The starting design is a 90-residue minibinder that lays one of its strands alongside a strand of its target, a BclA C-terminal domain-containing protein from Bacillaceae. All structures and effects on binding described here are computed, so they are plausible guesses rather than measurements.

Target sequence: MILSGTDIPLPNDQQLNNVNVNGGSTTFTVQQSGTYELEYHVYLTTPLLVNSRIMLNGTELPDSVIVPVTAMDHLTKKATVNLNAGDTLSLQLYNLLGVAILTPGDPTKVTSLSITKK

Starting binder sequence: GKYDPDFYTDKDGTIIVEITYYPNEDDEDDDDDDTQYFVVKIDKNGKATVKKADDASEYDNYYYDVPINVAVALPDLGLTIFVSAKPKNN

Here is the predicted structure of the unmutated complex.
């Protein structure tokens, strides 16, 4: 089991309501308790066999995990979770061996994390 | 366009990412005429620099037995890259 991963910086196309972001745009802190729908998209320049997940306060959120059985260039998942004010969220790639490049310059393929309070 | 990345670490622990970029993979002539090469150096603090290269290899290729797990934005190329390698012995 591989526990370490790499946080994805998400400085572009942020739509934040009551969510603070750190200086590296990797870690998002919710400001209100409640039920949230989380949705992410990861777009890669080439299909790779790599895992993705959302980390909640540094711990993997199980409903957010993608472990592909084949190489993929688009990873997307929704998860519903109850959060407390002050909780932190980040989007990770993990179990990568080598180099992955996020797809550049295509507004229809923007890697994103959406944080929506229900 | 297509990106073909590779990486290694040098003896000082600097991560070297070599990116070969194929703007158009047409088979008519020499593909090297329009192929671009970039060298990205990522230091121990996570700071990246980008240099356009005339060829794909300027450095000794080592993979040291240290964990590598870094994500870095390269604004000059409009890219975000991830480099990951497991330690050989732990």
């Amino acid at each position: 089991m591989i526990l370490s991963g790499t946080d994805i910086p998400l400085p572009n196309d942020q739509q934040l309501n009551n969510v603070n972001v750190n200086g590296g745009s990797t870690t998002f802190t919710v400001q209100q308790s409640g039920t949230y729908e989380l949705e992410y998209h990861v777009y890669l320049t080439t299909p790779l066999l790599v895992n993705s997940r959302i980390m909640l306060n540094g711990t993997e959120l199980p409903d957010s995990v993608i472990v592909p059985v084949t190489a993929m260039d688009h990873l997307t998942k929704k998860a519903t979770v109850n959060l407390n004010a002050g909780d932190t969220l980040s989007l990770q790639l993990y179990n990568l061996l080598g180099v992955a490049i996020l797809t550049p310059g295509d507004p229809t393929k923007v890697t994103s994390l959406s944080i929506t309070k229900k | 366009g297509k990106y073909d990345p590779d990486f290694y670490t040098d003896k000082d622990g600097t991560i070297i990412v070599e990116i070969t970029y194929y703007p158009n993979e047409d088979d008519e002539d020499d593909d090297d005429d329009d192929t671009q090469y970039f060298v990205v150096k990522i230091d121990k603090n996570g700071k990246a620099t980008v240099k356009k290269a005339d060829d794909a290899s300027e450095y000794d290729n080592y993979y040291y037995d240290v964990p590598i797990n870094v994500a870095v934005a390269l604004p000059d190329l409009g890219l975000t890259i991830f480099v990951s390698a497991k330690p050989k012995n732990n």

The binder's sixth strand makes backbone hydrogen bonds from Thr80, Phe82 and Ser84 to the target's Leu102, Ala100 and Gly98, respectively. On the binder's first strand, Tyr3, Pro5 and Phe7 cover target residues Gly98, Val99, Ile101 and Pro104. On its fifth, Asn69 and Ala71 meet the target loop around Thr6. Each step mutates the parent, meaning the best design so far.

What happens when Thr80 changes to Tyr, where the threonine rests against the target's Pro9 and Leu102? The modelled interface deteriorates, and the starting design stays the parent. The variant cannot be placed reliably on the target, perhaps because the large ring does not fit beside the paired strands.

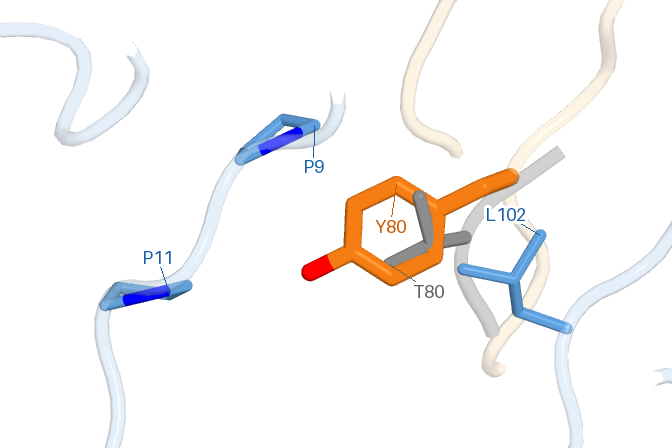
Thr80 to Tyr, with the old side chain gray, the new one orange and target Pro9, Pro11 and Leu102 blue. These views use one predicted model apiece and draw its polar contacts as dashes; some don't hold up in repeat predictions, and the text doesn't count them.

How do Phe7 to Leu, Ala73 to Glu and Ala85 to Trp fare together? Phe7 lies against target Gly98 and Val99, Ala73 on the fifth strand has no lasting contact, and Ala85 on the sixth grazes target Leu97. This step comes out ahead in the prediction, and all three mutations are kept. Leu7 retains the same partners, Glu73 reaches target Pro9 and Trp85 finds no steady partner, while the binder's Tyr3 loses target Ile101. The added reach at position 73 may help, but its share cannot be separated out.

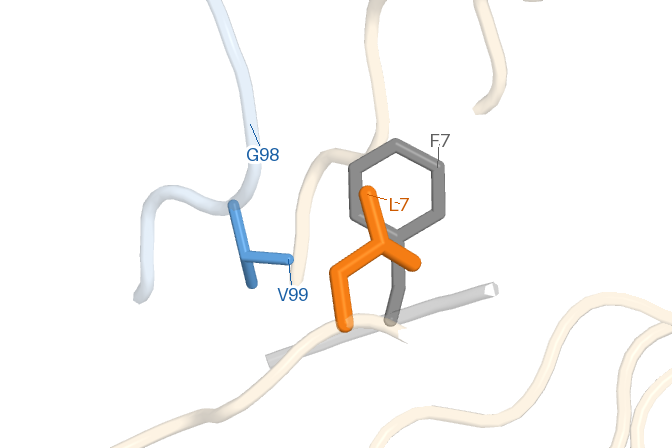
Phe7 to Leu beside target Gly98 and Val99.

What follows from Asn69 to His, Val70 to Asn, Glu73 to His and Leu79 to Lys? In the parent, Asn69 and Val70 brush the target loop around Thr6, while Glu73 and Leu79 contact target Pro9 and Pro104, respectively. The set is computed to be strongly unfavorable and is dropped. No dependable binding arrangement emerges to show which mutation is responsible.

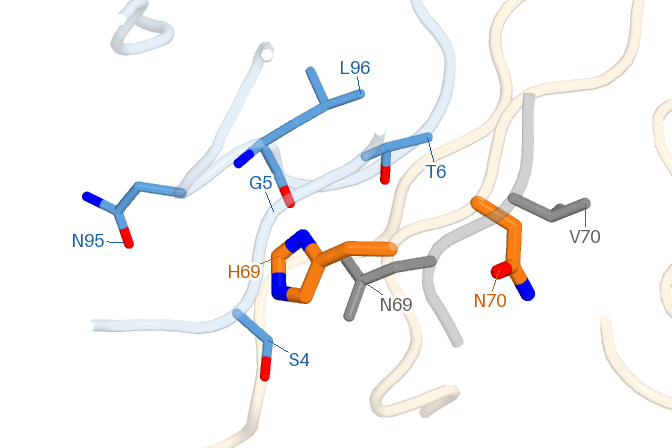
Asn69 to His and Val70 to Asn, overlaid on the parent's pose near target Ser4, Gly5 and Thr6.

Does Glu18 to Gln matter, at a second-strand position with no stable target contact? The modelled interface improves, and Gln18 joins the parent. The glutamine makes no stable contact either. It removes a negative charge, but the contacts do not explain the gain.

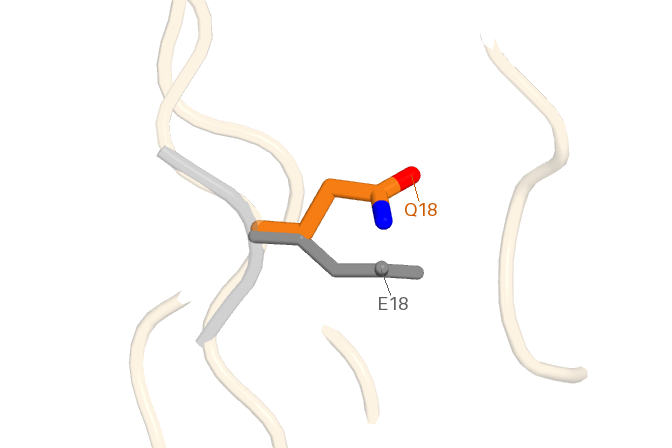
Glu18 to Gln, with no target residue near enough to draw.

What of Ile81 to Met, Phe82 to Ile and Trp85 to Asn, all on the sixth strand? Ile81 touches target Ile101, Phe82 sits in a pocket of target Thr6, Ile8, Leu93, Ala100 and Leu102, and Trp85 has no regular partner. The prediction is essentially unchanged, so the parent stays. Met81 adds target Val99, and Asn85 skims target Leu97. Ile82 keeps its backbone bond and gains target Leu96, but stops packing against Ile8, Ala100 and Leu102. With the binder's Ala71 and Val83 also picking up contacts, gains and losses may cancel.

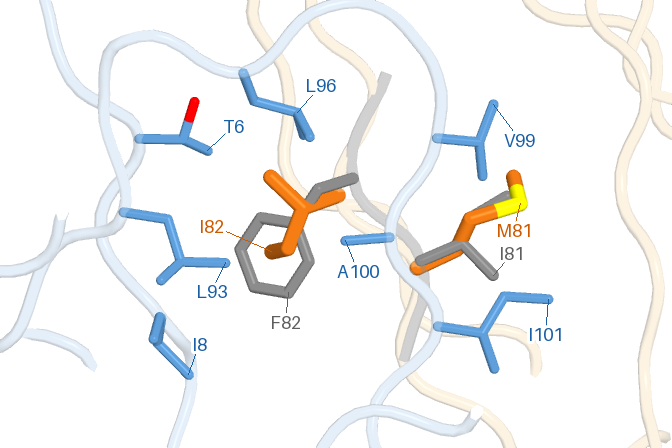
Phe82 to Ile and Ile81 to Met among target Thr6, Ile8, Leu93, Val99 and Ile101.

How does Glu73 to His do alone, replacing the side chain that meets target Pro9? It comes out behind in the prediction. The histidine holds no steady contact, which suggests that its ring is a poor substitute for the flexible, charged glutamate.

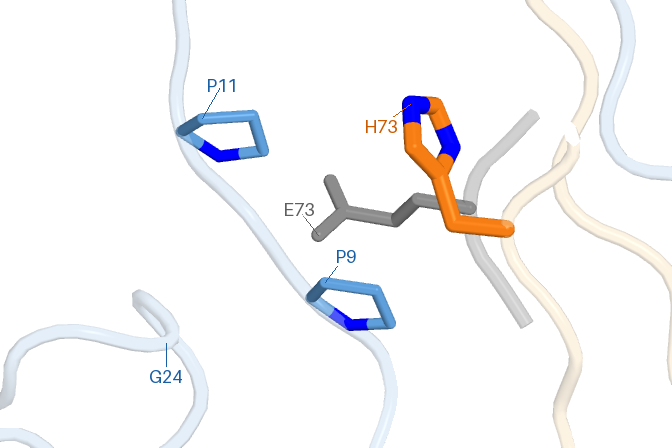
Glu73 to His near target Pro9, Pro11 and Gly24.

What is the effect of Pro5 to Val, Phe82 to Lys and Trp85 to Tyr? Pro5 leans on target Val99 and Ile101, Phe82 fills the pocket, and Trp85 is unengaged. The modelled interface deteriorates sharply, leaving the binder's placement uncertain. Burying a charged lysine in a largely nonpolar pocket is a likely cost, although the other mutations may contribute.

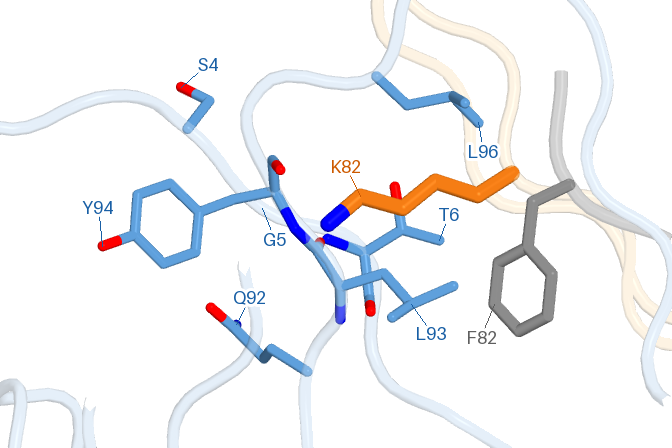
Phe82 to Lys, superimposed on the parent's pose by target Thr6, Leu93 and Leu96.

What about Val83 to Gln, where the sixth-strand valine only lightly touches target Leu96, Gly98 and Val99? It is computed to be highly unfavorable, and no convincing complex forms. Valine branches at its first side-chain carbon, a shape that favors strands, so it may matter by holding this one ready to pair.

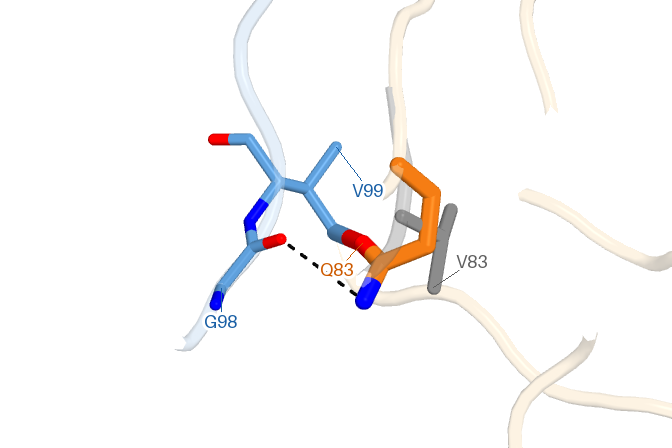
Val83 to Gln next to target Gly98 and Val99.

Where do Gly78 to Met, Thr80 to Asn and Trp85 to Ile lead? Along the sixth strand, Gly78 just reaches target Pro104, Thr80 contacts target Pro9 and Leu102, and Trp85 lacks a partner. The variant comes out far behind in the prediction, with no settled position on the target. Asparagine is more polar than threonine and less suited to strands, which is one possible cause.

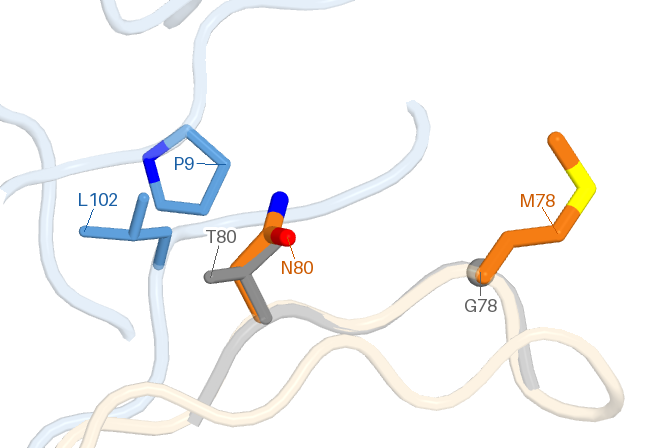
Thr80 to Asn and Gly78 to Met with target Pro9 and Leu102.

How does Glu73 to Leu suit the spot where glutamate touches target Pro9? The modelled interface deteriorates greatly, and the binder no longer docks reliably. A nonpolar side chain might seem a natural partner for proline, but this site appears to benefit from glutamate's charge or polarity.

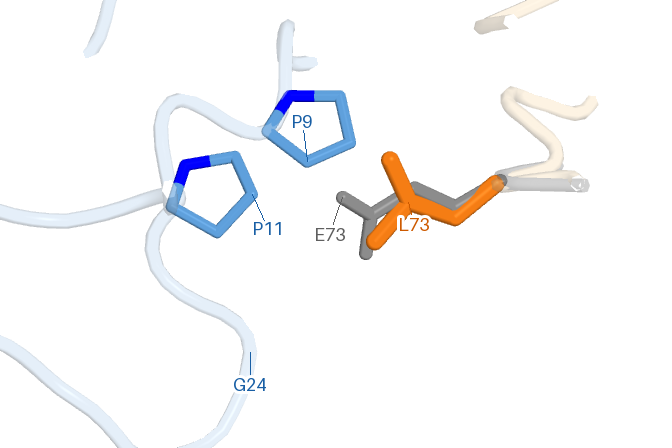
Glu73 to Leu beside target Pro9, Pro11 and Gly24.

What comes of Val70 to Asn, Phe82 to Met and Lys86 to Tyr? Val70 grazes target Thr6, Phe82 occupies the pocket, and Lys86, in a loop, brushes target Leu97. The combination is computed to be very unfavorable and yields no trustworthy arrangement. Asn70 has now appeared in two large setbacks and might weaken the fifth strand, but neither step isolates it.

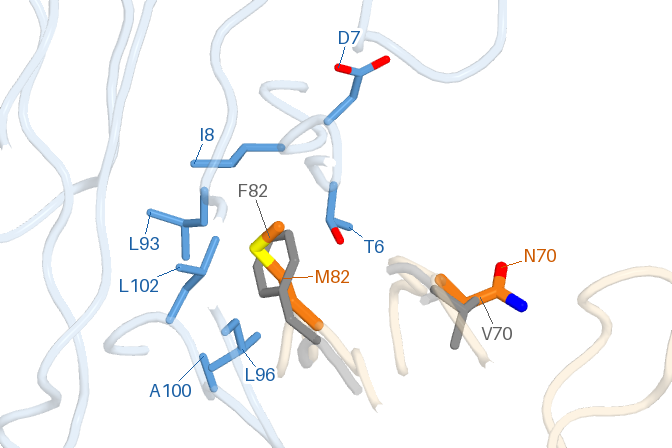
Phe82 to Met and Val70 to Asn near target Thr6, Ile8, Leu93 and Leu102.

And how does Glu73 to Ile compare with the glutamate resting on target Pro9? It comes out far behind in the prediction, even though isoleucine touches both Pro9 and Pro11 of the target. Contacts alone do not explain this. As with leucine, losing the charged group may cost more than nonpolar packing returns.

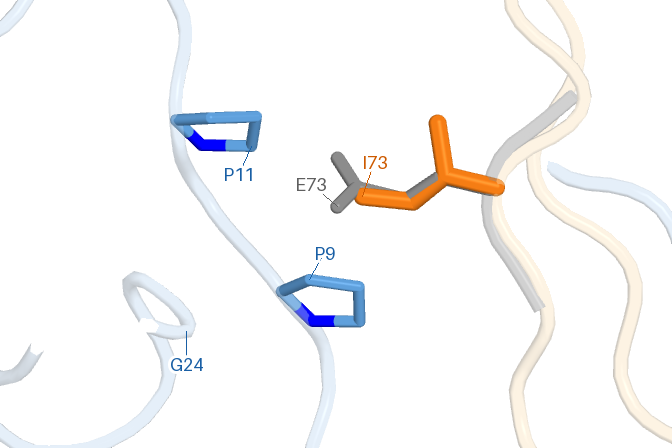
Glu73 to Ile with target Pro9, Pro11 and Gly24.

What do Val17 to Ile, Ala71 to Leu and Ile81 to Phe bring? Val17 on the second strand meets target Val99, Ala71 skims target Thr6, Asp7 and Pro9, and Ile81 lies on target Ile101. The modelled interface deteriorates severely, and the binder's position becomes doubtful. Every side chain grows, so crowding is a reasonable guess.

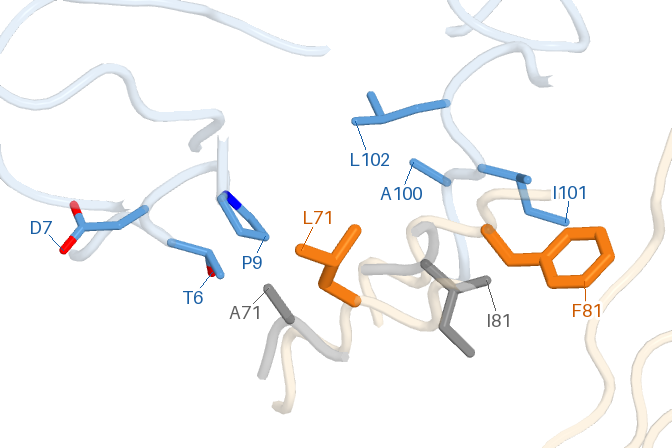
Ala71 to Leu and Ile81 to Phe, placed on the parent's pose near target Thr6, Pro9 and Ile101.

How does the parent respond to Ser57 to Val, Thr80 to Ile, Phe82 to Leu and Ser84 to Gly? Ser57 is a loop residue without steady contact, Thr80 meets target Pro9 and Leu102, and Phe82 holds the pocket. Ser84 touches target Leu96 and hydrogen bonds to its backbone. The step is computed to be favorable, and all four mutations enter the parent.

Ile80 adds target Pro11 and Pro104, Leu82 keeps most of the pocket, and Gly84 gives up target Leu96, while the strand pairing survives. Val57 remains unengaged. The binder's Ala71 and Glu73 gain packing on target Pro9 and Pro11, respectively, and its Asn69 trades a hydrogen bond to target Gly5 for packing. Isoleucine, branched like threonine but nonpolar, plausibly suits the prolines, though the credit belongs to the whole set.

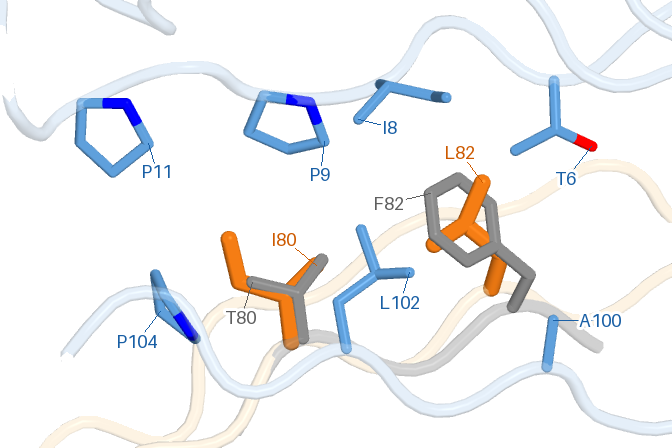
Phe82 to Leu and Thr80 to Ile among target Ile8, Pro9, Pro11, Leu102 and Pro104.

What happens with Asn69 to His, Val70 to Asp, Glu73 to Asp and Leu82 to Lys? Asn69 hydrogen bonds to target Thr6, which Val70 brushes, Glu73 spans target Pro9 and Pro11, and Leu82 sits in the pocket. The variant comes out far behind in the prediction and has no credible docking. A buried lysine is again a suspect, though not the only one.

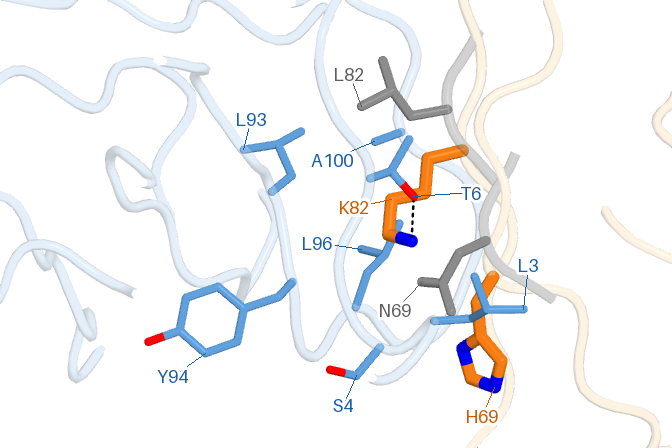
Leu82 to Lys and Asn69 to His near target Ser4, Thr6, Leu93 and Ala100.

How about Asn69 to Tyr, Ala71 to Leu and Gly84 to Tyr? Asn69 lies against target Gly5 and Thr6, Ala71 touches target Pro9, and Gly84 pairs with target Gly98. Together they are computed to be strongly unfavorable, with no clear placement for the binder. The added bulk may hold the target's loops away.

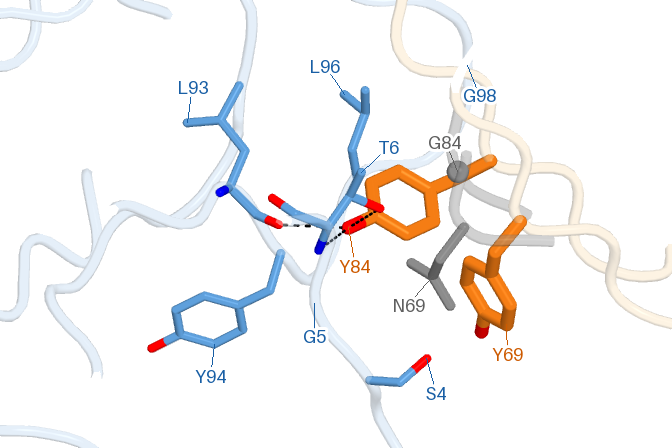
Asn69 to Tyr and Gly84 to Tyr by target Gly5, Thr6, Leu96 and Gly98.

What if Val83 to Ile accompanies three reversions, Glu73 to Ala, Ile80 to Thr and Gly84 to Ser? Glu73 and Ile80 share target Pro9 and Pro11, Val83 makes glancing contacts around target Val99, and Gly84 offers only its backbone bond. The modelled interface deteriorates. Ile83 packs against target Val99 and bonds through its backbone to target Thr6, and Ser84 regains target Leu96. However, Ala73 loses both prolines and Thr80 loses target Pro11 and Pro104, which may outweigh those gains.

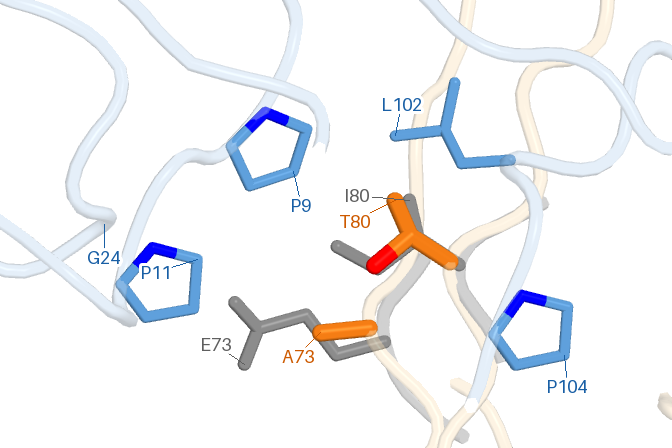
Ile80 to Thr and Glu73 to Ala with target Pro9, Pro11, Leu102 and Pro104.

What does Gly84 to His do, given that the glycine only bonds to the backbone of target Gly98? It comes out far behind in the prediction. His84 keeps that bond and both touches and hydrogen bonds to target Leu96, and the binder's Asn69 regains its bond to target Gly5. Yet Leu82 loses target Ile8, so the bulky ring may shift the strand's seat in the pocket.

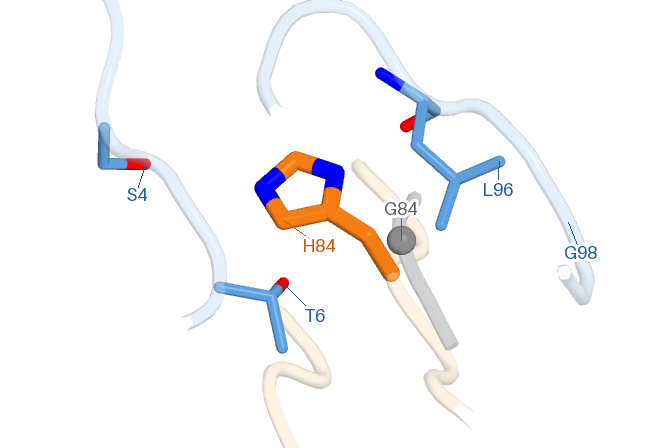
Gly84 to His beside target Ser4, Thr6, Leu96 and Gly98.

How does Leu79 to Phe fare, where the sixth-strand leucine now rests on target Ile101? It is computed to be unfavorable and is not kept. The ring contacts target Pro104 instead, apparently a poor exchange for the fit between two aliphatic side chains.

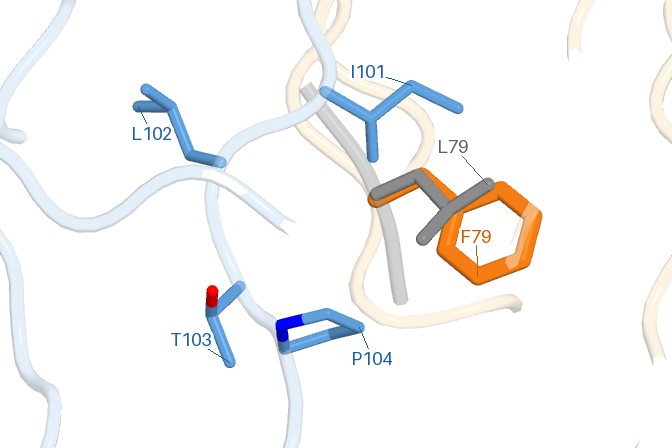
Leu79 to Phe along target Ile101, Leu102, Thr103 and Pro104.

The best design overall carries Phe7 to Leu, Glu18 to Gln, Ser57 to Val, Ala73 to Glu, Thr80 to Ile, Phe82 to Leu, Ser84 to Gly and Ala85 to Trp. It comes out far ahead of the start in the prediction, with a confidently modelled interface.

Final binder sequence: GKYDPDLYTDKDGTIIVQITYYPNEDDEDDDDDDTQYFVVKIDKNGKATVKKADDAVEYDNYYYDVPINVAVELPDLGLIILVGWKPKNN

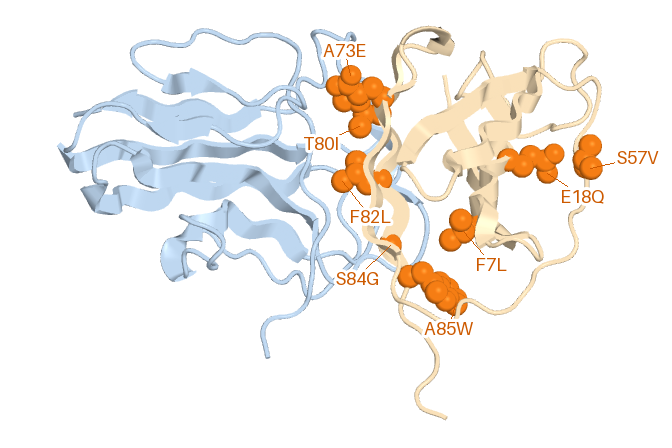
The whole final complex, with the target pale blue, the binder pale orange and side chains that differ from the start as orange spheres.

Against this target, the predictions favor a binder strand whose positions 80, 82 and 84 pair with the backbone of target Leu102, Ala100 and Gly98. The preferred combination has a branched nonpolar isoleucine at 80 for the target's prolines, a hydrophobic residue such as leucine at 82 for the pocket, and a small residue at 84. Single mutations support keeping leucine at 79, valine at 83 and glutamate at 73, as well as glutamine at 18, for no evident reason. Around this core, the binder's Tyr3, Pro5, Leu7 and Val17 cover the target's Val99 and Ile101, while its Asn69 and small Ala71 fit the target loop from Gly5 to Pro9.

The predictions disfavor aromatic rings at 79, 80 and 84, glutamine at 83, and histidine or large aliphatic residues at 73. Lysine at 82, polar residues at 70 and extra bulk at 69 or 71 also look risky, although they appear only alongside other mutations. Added contacts do not by themselves bring better predicted binding.